Reading the substitutions in a nanobody designed against glutaredoxin-related protein 5

The target is mitochondrial glutaredoxin-related protein 5 from Acalyptratae.

Target sequence: MNRICQSLRHPRYQILATTAPQSLLTRFLAADAATGAAVDKATMDKLVRTNKVVVFMKGNPQAPRCGFSNAVVQIMRMHGVQYDAHDVLQNESLRQGVKDYTDWPTIPQVFINGEFVGGCDILLQMHQSGDLIEELKKAGIISELLKAEEAKQQDDKAK

Starting nanobody, with this chain and the target each numbered sequentially: EVQLVESGGGLVQAGESLRLSCAASGSIDSRAVIGWYRQPPGKQREGVAAILGLGGTHYAESVKGRFAISKANAKNTVYLQMNSLRPEDTAVYYCKVKTVSEEYWGQGTQVTVSS

Structure prediction before any mutation:
Amino acid sequence: MNRICQSLRHPRYQILATTAPQSLLTRFLAADAATGAAVDKATMDKLVRTNKVVVFMKGNPQAPRCGFSNAVVQIMRMHGVQYDAHDVLQNESLRQGVKDYTDWPTIPQVFINGEFVGGCDILLQMHQSGDLIEELKKAGIISELLKAEEAKQQDDKAK
Amino acid sequence: EVQLVESGGGLVQAGESLRLSCAASGSIDSRAVIGWYRQPPGKQREGVAAILGLGGTHYAESVKGRFAISKANAKNTVYLQMNSLRPEDTAVYYCKVKTVSEEYWGQGTQVTVSS
């Protein structure tokens, strides 16, 4: 049906790759530095399923390198969530691969149960609404905020 | 399988508005990324706007402030409101629905903006 999806999946890099036969060495050098192979779909499929929660971020949970990634780390800490974190600043192929995988252009990117949930703004919205507790529960994760709420209710009843 | 049908394209004058629609023939995963792409004459297809299942949006810099993506979940339809149109916006516009496992494209709708 629509046979052009290959060029659309990677338009910026496909364009640069198609100019390689022209032997334009100055553009070729810049393009080579920018066009390292993106992590493919099969590898991304595996990465997003290595844990119930997987996060692609700038930096790592101990040293986030941007405010958006830091916000995701803090939200996960508040809920007590164990997750796999991948630092895309150390791996441009991974950075491009995750963007291609989701068609979402920004980092961080959060996956729950192998499904893309969103980035910092969506996770923050879910945290503030209480929806994140429910999404974690669907994945078999009991939020520490929920446990604290239930423990408080039991203490109140015992009084 | 899900089929996507774009509509609302046409010929308009610069400065006018159009609203594109993308109707899905079946159920779309609530976590899908839904986007509009365009292919200008003689150029490669480029991203225009995208919306997440929970409502987060993203726009290409060239359309930011002029275009608005939205969705009506009850109708399985995504909209692209295009205001203050320019001749440079002339293109075939495509709707795309993507999950981690599936990808669907519409057939496209022509938008032509004359000066």

All the structures and binding outcomes described here come from computation, and none has been measured.

Q: The starting design is the reference. What happens when its CDR1 receives the substitution V33R?

A: Predicted binding is reduced. Binder V33 rests against target D103 and F116, and with arginine there the nanobody has no reliable placement. Pairing with the aspartate might look attractive, but the long, charged side chain probably fits poorly in a space suited to valine. V33 stays.

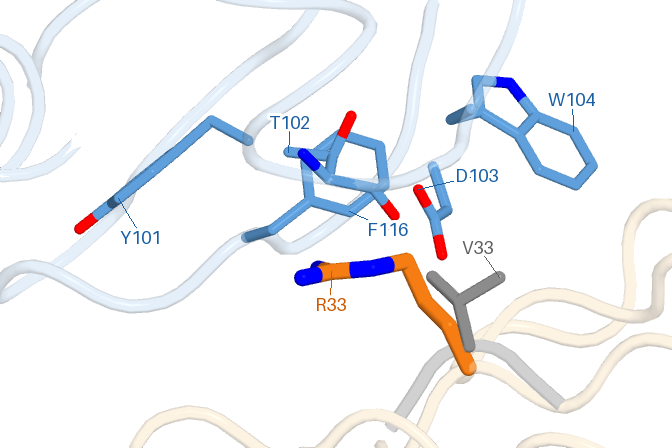
V33R is laid onto the reference pose near target D103, W104 and F116, with the old side chain in gray, the new one in orange and target residues in blue. Only one of the repeated predictions is pictured each time, with dashes for its possible hydrogen bonds; the text counts only contacts that most of the models share.

Q: How does I51T, in CDR2, compare with the reference?

A: Predicted binding is essentially unchanged. Isoleucine and threonine both only graze target W104, which may be why the identity of this residue matters little. The pose does shift, costing binder Y37 its hydrogen bond to target D103 and binder L54 its contact with target I122. The substitution is not kept.

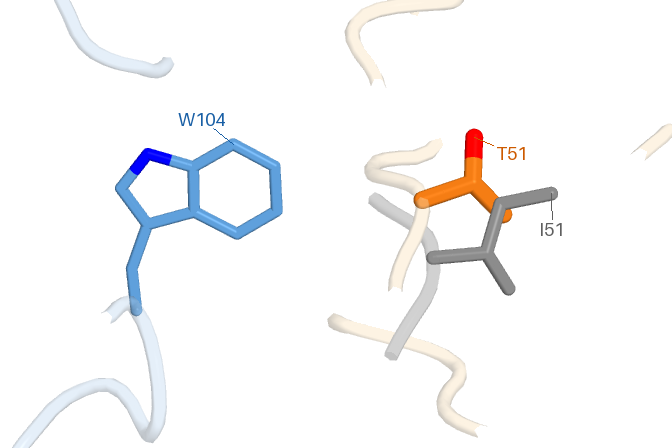
I51T is shown beside target W104.

Q: What do L54T and G56F do together in CDR2?

A: Predicted affinity is lower. Binder L54 lies against target I122 and M126, whereas the shorter threonine reaches only I122. Binder G56 hardly meets the target, and phenylalanine extends from that position onto target W104, D121 and I122. The nanobody also moves, and its K98 leaves target T102. With contacts both gained and lost, neither substitution can be blamed alone, and the pair is dropped.

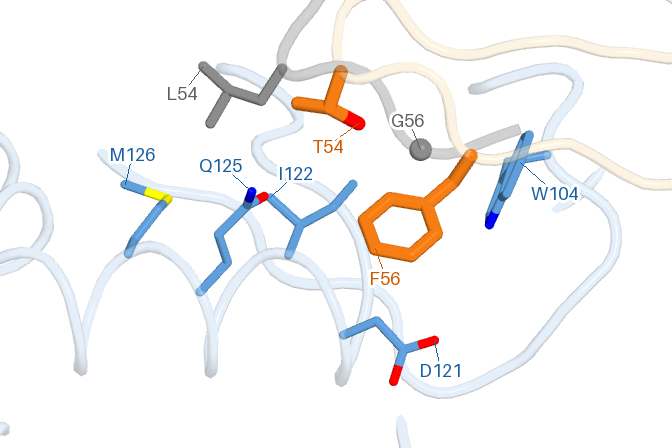
L54T and G56F appear with target W104, D121, I122, Q125 and M126.

Q: What is the effect of shortening a CDR2 side chain with L52V?

A: The substitution is predicted to be harmful. Binder L52 sits on a hydrophobic patch formed by target W104, F116 and I122, and the valine mutant finds no well-defined pose. Valine is also nonpolar, but it is shorter and branches closer to the backbone, so it probably cannot cover the patch as leucine does. The reference keeps L52.

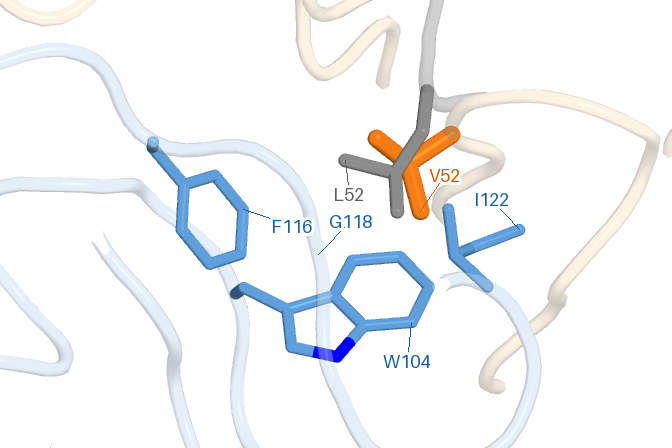
L52V is shown with target W104, F116, G118 and I122.

Q: How does a mutant with L54F in CDR2 and E103W in CDR3 fare?

A: Predicted binding is greatly reduced. In the reference, binder L54 touches target I122 and M126, while binder E103 has no lasting partner on the target. The mutant cannot be placed with confidence. A rigid ring may fit badly at position 54, or tryptophan may disturb CDR3, but the two effects cannot be separated. Neither substitution is retained.

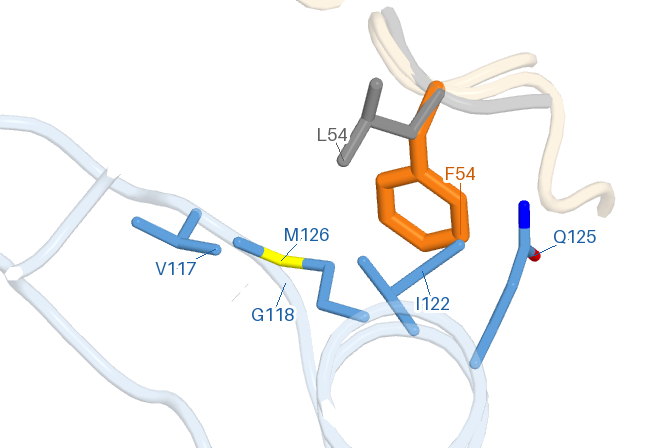
L54F is overlaid on the reference pose near target I122, Q125 and M126.

Q: What follows from K98Q in CDR3?

A: Predicted affinity is much lower. Binder K98 runs along target Y101, T102 and D103, and the pose becomes uncertain with glutamine. Lysine offers a long nonpolar stem for packing and a positive charge near an acidic stretch of the target. Glutamine is shorter and neutral, so it plausibly gives up some of each advantage. K98 remains.

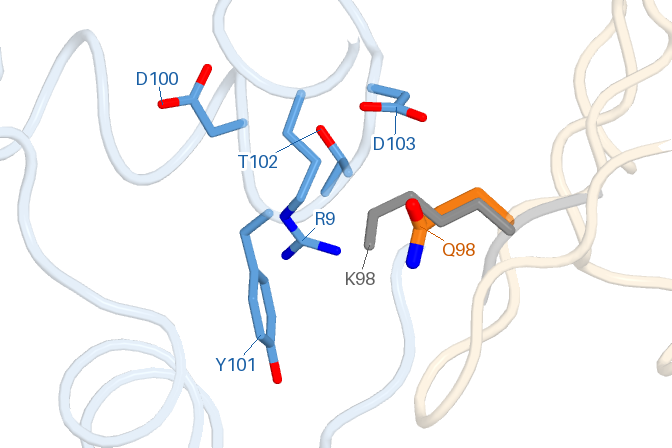
K98Q is superimposed on the reference pose beside target D100, Y101, T102 and D103.

Q: What if CDR2 receives an aromatic side chain through L52Y?

A: This is predicted to be severely damaging, and it is set aside. No dependable arrangement replaces leucine's packing against target W104, F116 and I122. Tyrosine adds bulk and a polar hydroxyl to a nonpolar site. Taken with L52V, the result suggests that this patch is selective for size and shape.

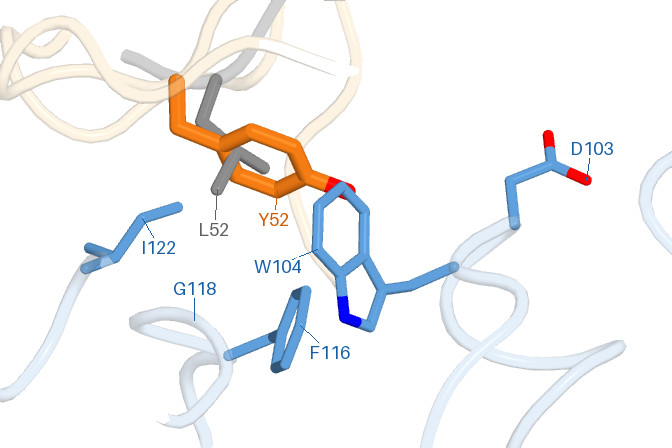
L52Y is drawn among target D103, W104, F116 and I122.

Q: How does the CDR1 combination of R31L and V33Y perform?

A: Predicted binding is sharply reduced, and both substitutions are discarded. Binder R31 lies against target E115 and forms a salt bridge with target E135, which leucine cannot do. Tyrosine, meanwhile, may crowd target D103 and F116, where binder V33 fits. Either change could account for the mutant's lack of a clear pose.

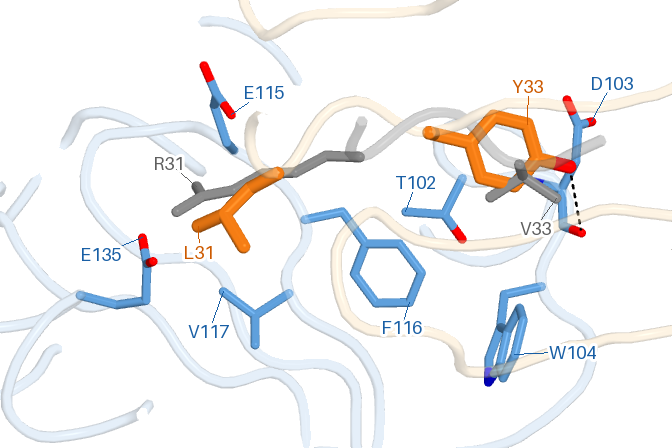
R31L and V33Y are shown with target D103, W104, E115, F116 and E135.

Q: What does K98Y do in CDR3?

A: It gives a far lower predicted affinity. Lysine's contacts with target Y101, T102 and D103 give way to an unresolved placement. A ring could in principle pack against target Y101, but tyrosine, like glutamine, lacks the positive charge. That charge, perhaps along with lysine's flexible reach, seems to matter, and the reference stands.

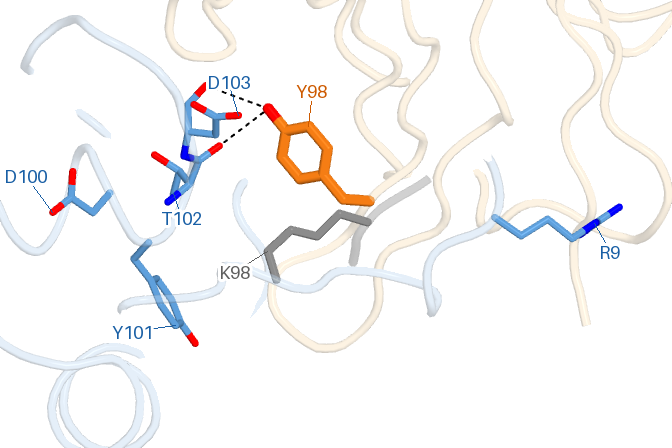
K98Y appears alongside target D100, Y101, T102 and D103.

Q: What comes of pairing R31H in CDR1 with G56R in CDR2?

A: The pair is predicted to be very harmful and is not adopted. Histidine is shorter than arginine and mostly neutral, so it is probably a weaker partner for target E115 and E135. At binder position 56, a long, charged chain replaces a glycine that just brushes target W104 and I122. No trustworthy pose emerges, and the share of each substitution is unknown.

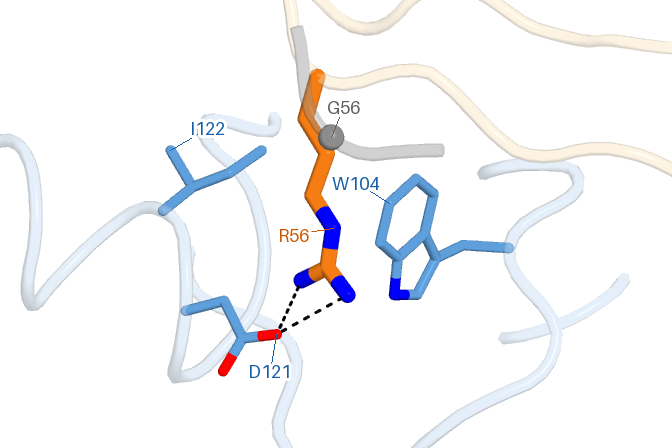
G56R is shown near target W104, D121 and I122.

Q: How does the nanobody respond to V100Y in CDR3?

A: Its predicted binding is strongly reduced. Binder V100 leans on the ring of target Y101, while the tyrosine mutant has no settled position on the target. The likely reading is that a compact side chain fits here and a large ring does not. Valine is retained.

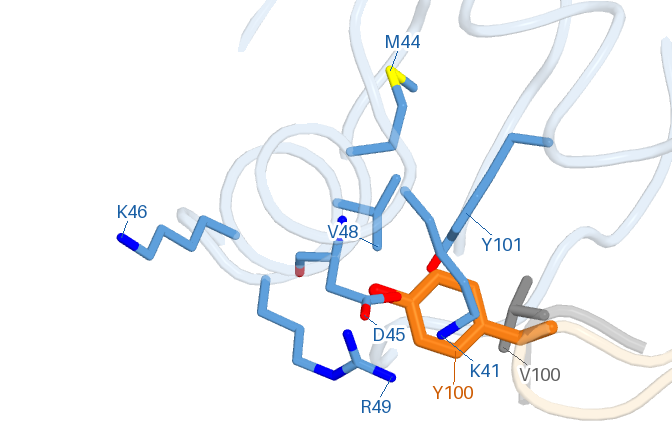
V100Y is laid onto the reference pose near target K41, D45, V48, R49 and Y101.

Q: What is the result of K96N, at the base of CDR3?

A: The substitution is predicted to be highly damaging. Binder K96 forms a salt bridge with target D103, and the mutant yields no convincing complex. Asparagine has neither the charge nor the length to make that bridge, which suggests that the pairing helps anchor the nanobody. The starting design is still the reference.

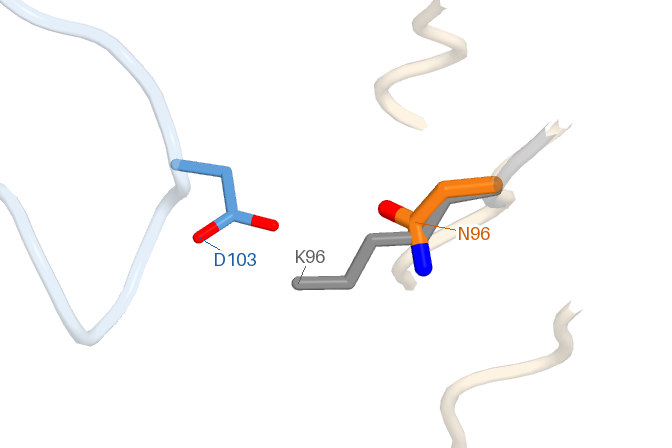
K96N is overlaid on the reference pose next to target D103.

Q: What happens with G56V in CDR2?

A: Predicted binding is improved. Where glycine only skims target W104 and I122, valine packs against them and against target D121. The pose shifts, so that binder L54 leaves target I122 and M126 and binder H58 leaves target W104. A small hydrophobic side chain apparently fills the gap well enough to outweigh those losses. Phenylalanine reaches the same target residues in an earlier mutant, but it comes with L54T, so the two cannot be compared directly. The G56V mutant becomes the reference.

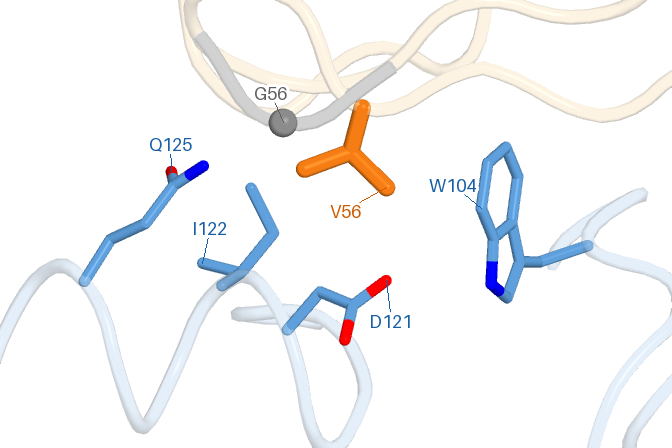
G56V is drawn with target W104, D121, I122 and Q125.

Q: With V56 in place, what does E102D in CDR3 change?

A: It is predicted to be tolerated, with about the same outcome as the reference. Neither glutamate nor aspartate at binder position 102 holds a steady contact with the target, and the charge is preserved. Binder K98 slips off target T102 at no evident cost. The substitution is not carried forward.

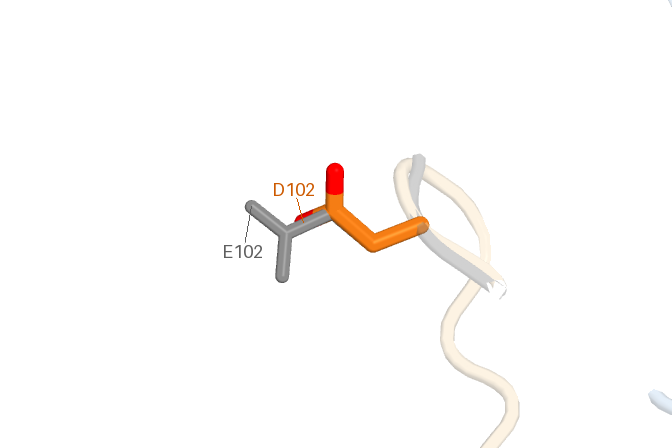
E102D is shown with no target residue close enough to be drawn.

Q: How do G53N in CDR2 and S101R in CDR3 affect the reference?

A: Predicted affinity is higher. Binder N53, like the glycine before it, makes only glancing contact with target I122. Binder S101 has no stable partner, but arginine there forms a salt bridge with target E115. Elsewhere, binder L54 comes to rest on target I122 and Q125, and binder H58 returns to target W104. Binder R31 loses its bridge to target E135, and binder K98 its contact with target T102. The new salt bridge is a plausible contributor, although neither substitution is tested alone. Both join V56 in the reference.

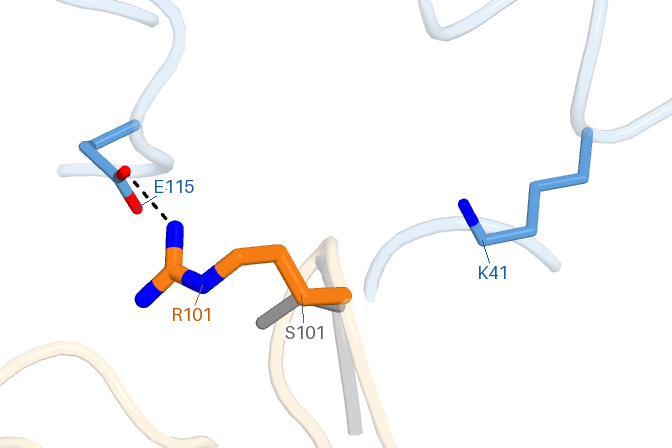
S101R appears with target K41 and E115.

Q: What does L54R in CDR2 do on this background?

A: The substitution is predicted to be advantageous. Leucine lies against target I122 and Q125. Arginine keeps the I122 contact, extends along target M126 and forms a salt bridge with target D131. Its nonpolar stem probably does the work of leucine, while its charged tip reaches an acid at the edge of the hydrophobic patch. R54 is kept.

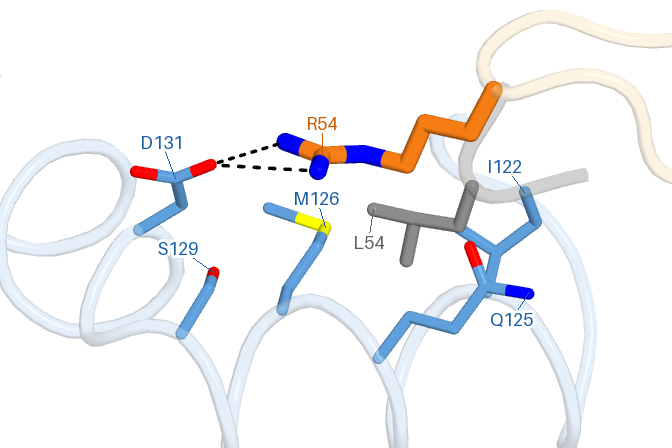
L54R is shown with target I122, Q125, M126, S129 and D131.

The best design overall carries G53N, L54R, G56V and S101R. Its predicted binding is greatly improved over the start, and its interface is modelled with confidence.

Final sequence: EVQLVESGGGLVQAGESLRLSCAASGSIDSRAVIGWYRQPPGKQREGVAAILNRGVTHYAESVKGRFAISKANAKNTVYLQMNSLRPEDTAVYYCKVKTVREEYWGQGTQVTVSS

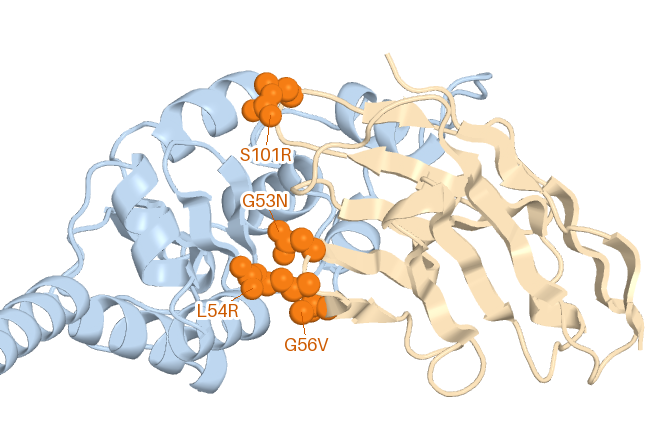
The whole final complex is shown with the target in pale blue, the binder in pale orange and the side chains that differ from the start as orange spheres.

The predictions favor a binder that covers target W104, F116 and I122 with closely fitting nonpolar side chains. That means leucine at binder position 52 and compact residues such as valine at 33 and 56. Binder A50 and H58 also flank target W104, although neither is varied here.

Next to this patch, the predictions favor positive charge around target D103. Binder K96 supplies the salt bridge, framework Y37 adds a hydrogen bond, and binder K98 lies along target Y101 to D103. Binder V100 suits the neighboring surface, where in the final design it packs against target Y101 and makes a backbone hydrogen bond to target K41.

At the rim, long basic side chains are favored where they can reach an acid. Binder R54 pairs with target D131, and binder R31 and R101 both pair with target E115 in the final design, though R101 also sits near the like charge of target R49. The evidence is clearest for R54, since the other two positions change only in double mutants.

The predictions argue against neutral replacements for binder K96 or K98, a shorter or aromatic residue at 52, and bulky side chains at 33 or 100. Modest changes at binder positions 51 and 102, which have little or no contact with the target, are predicted to be harmless but bring no gain.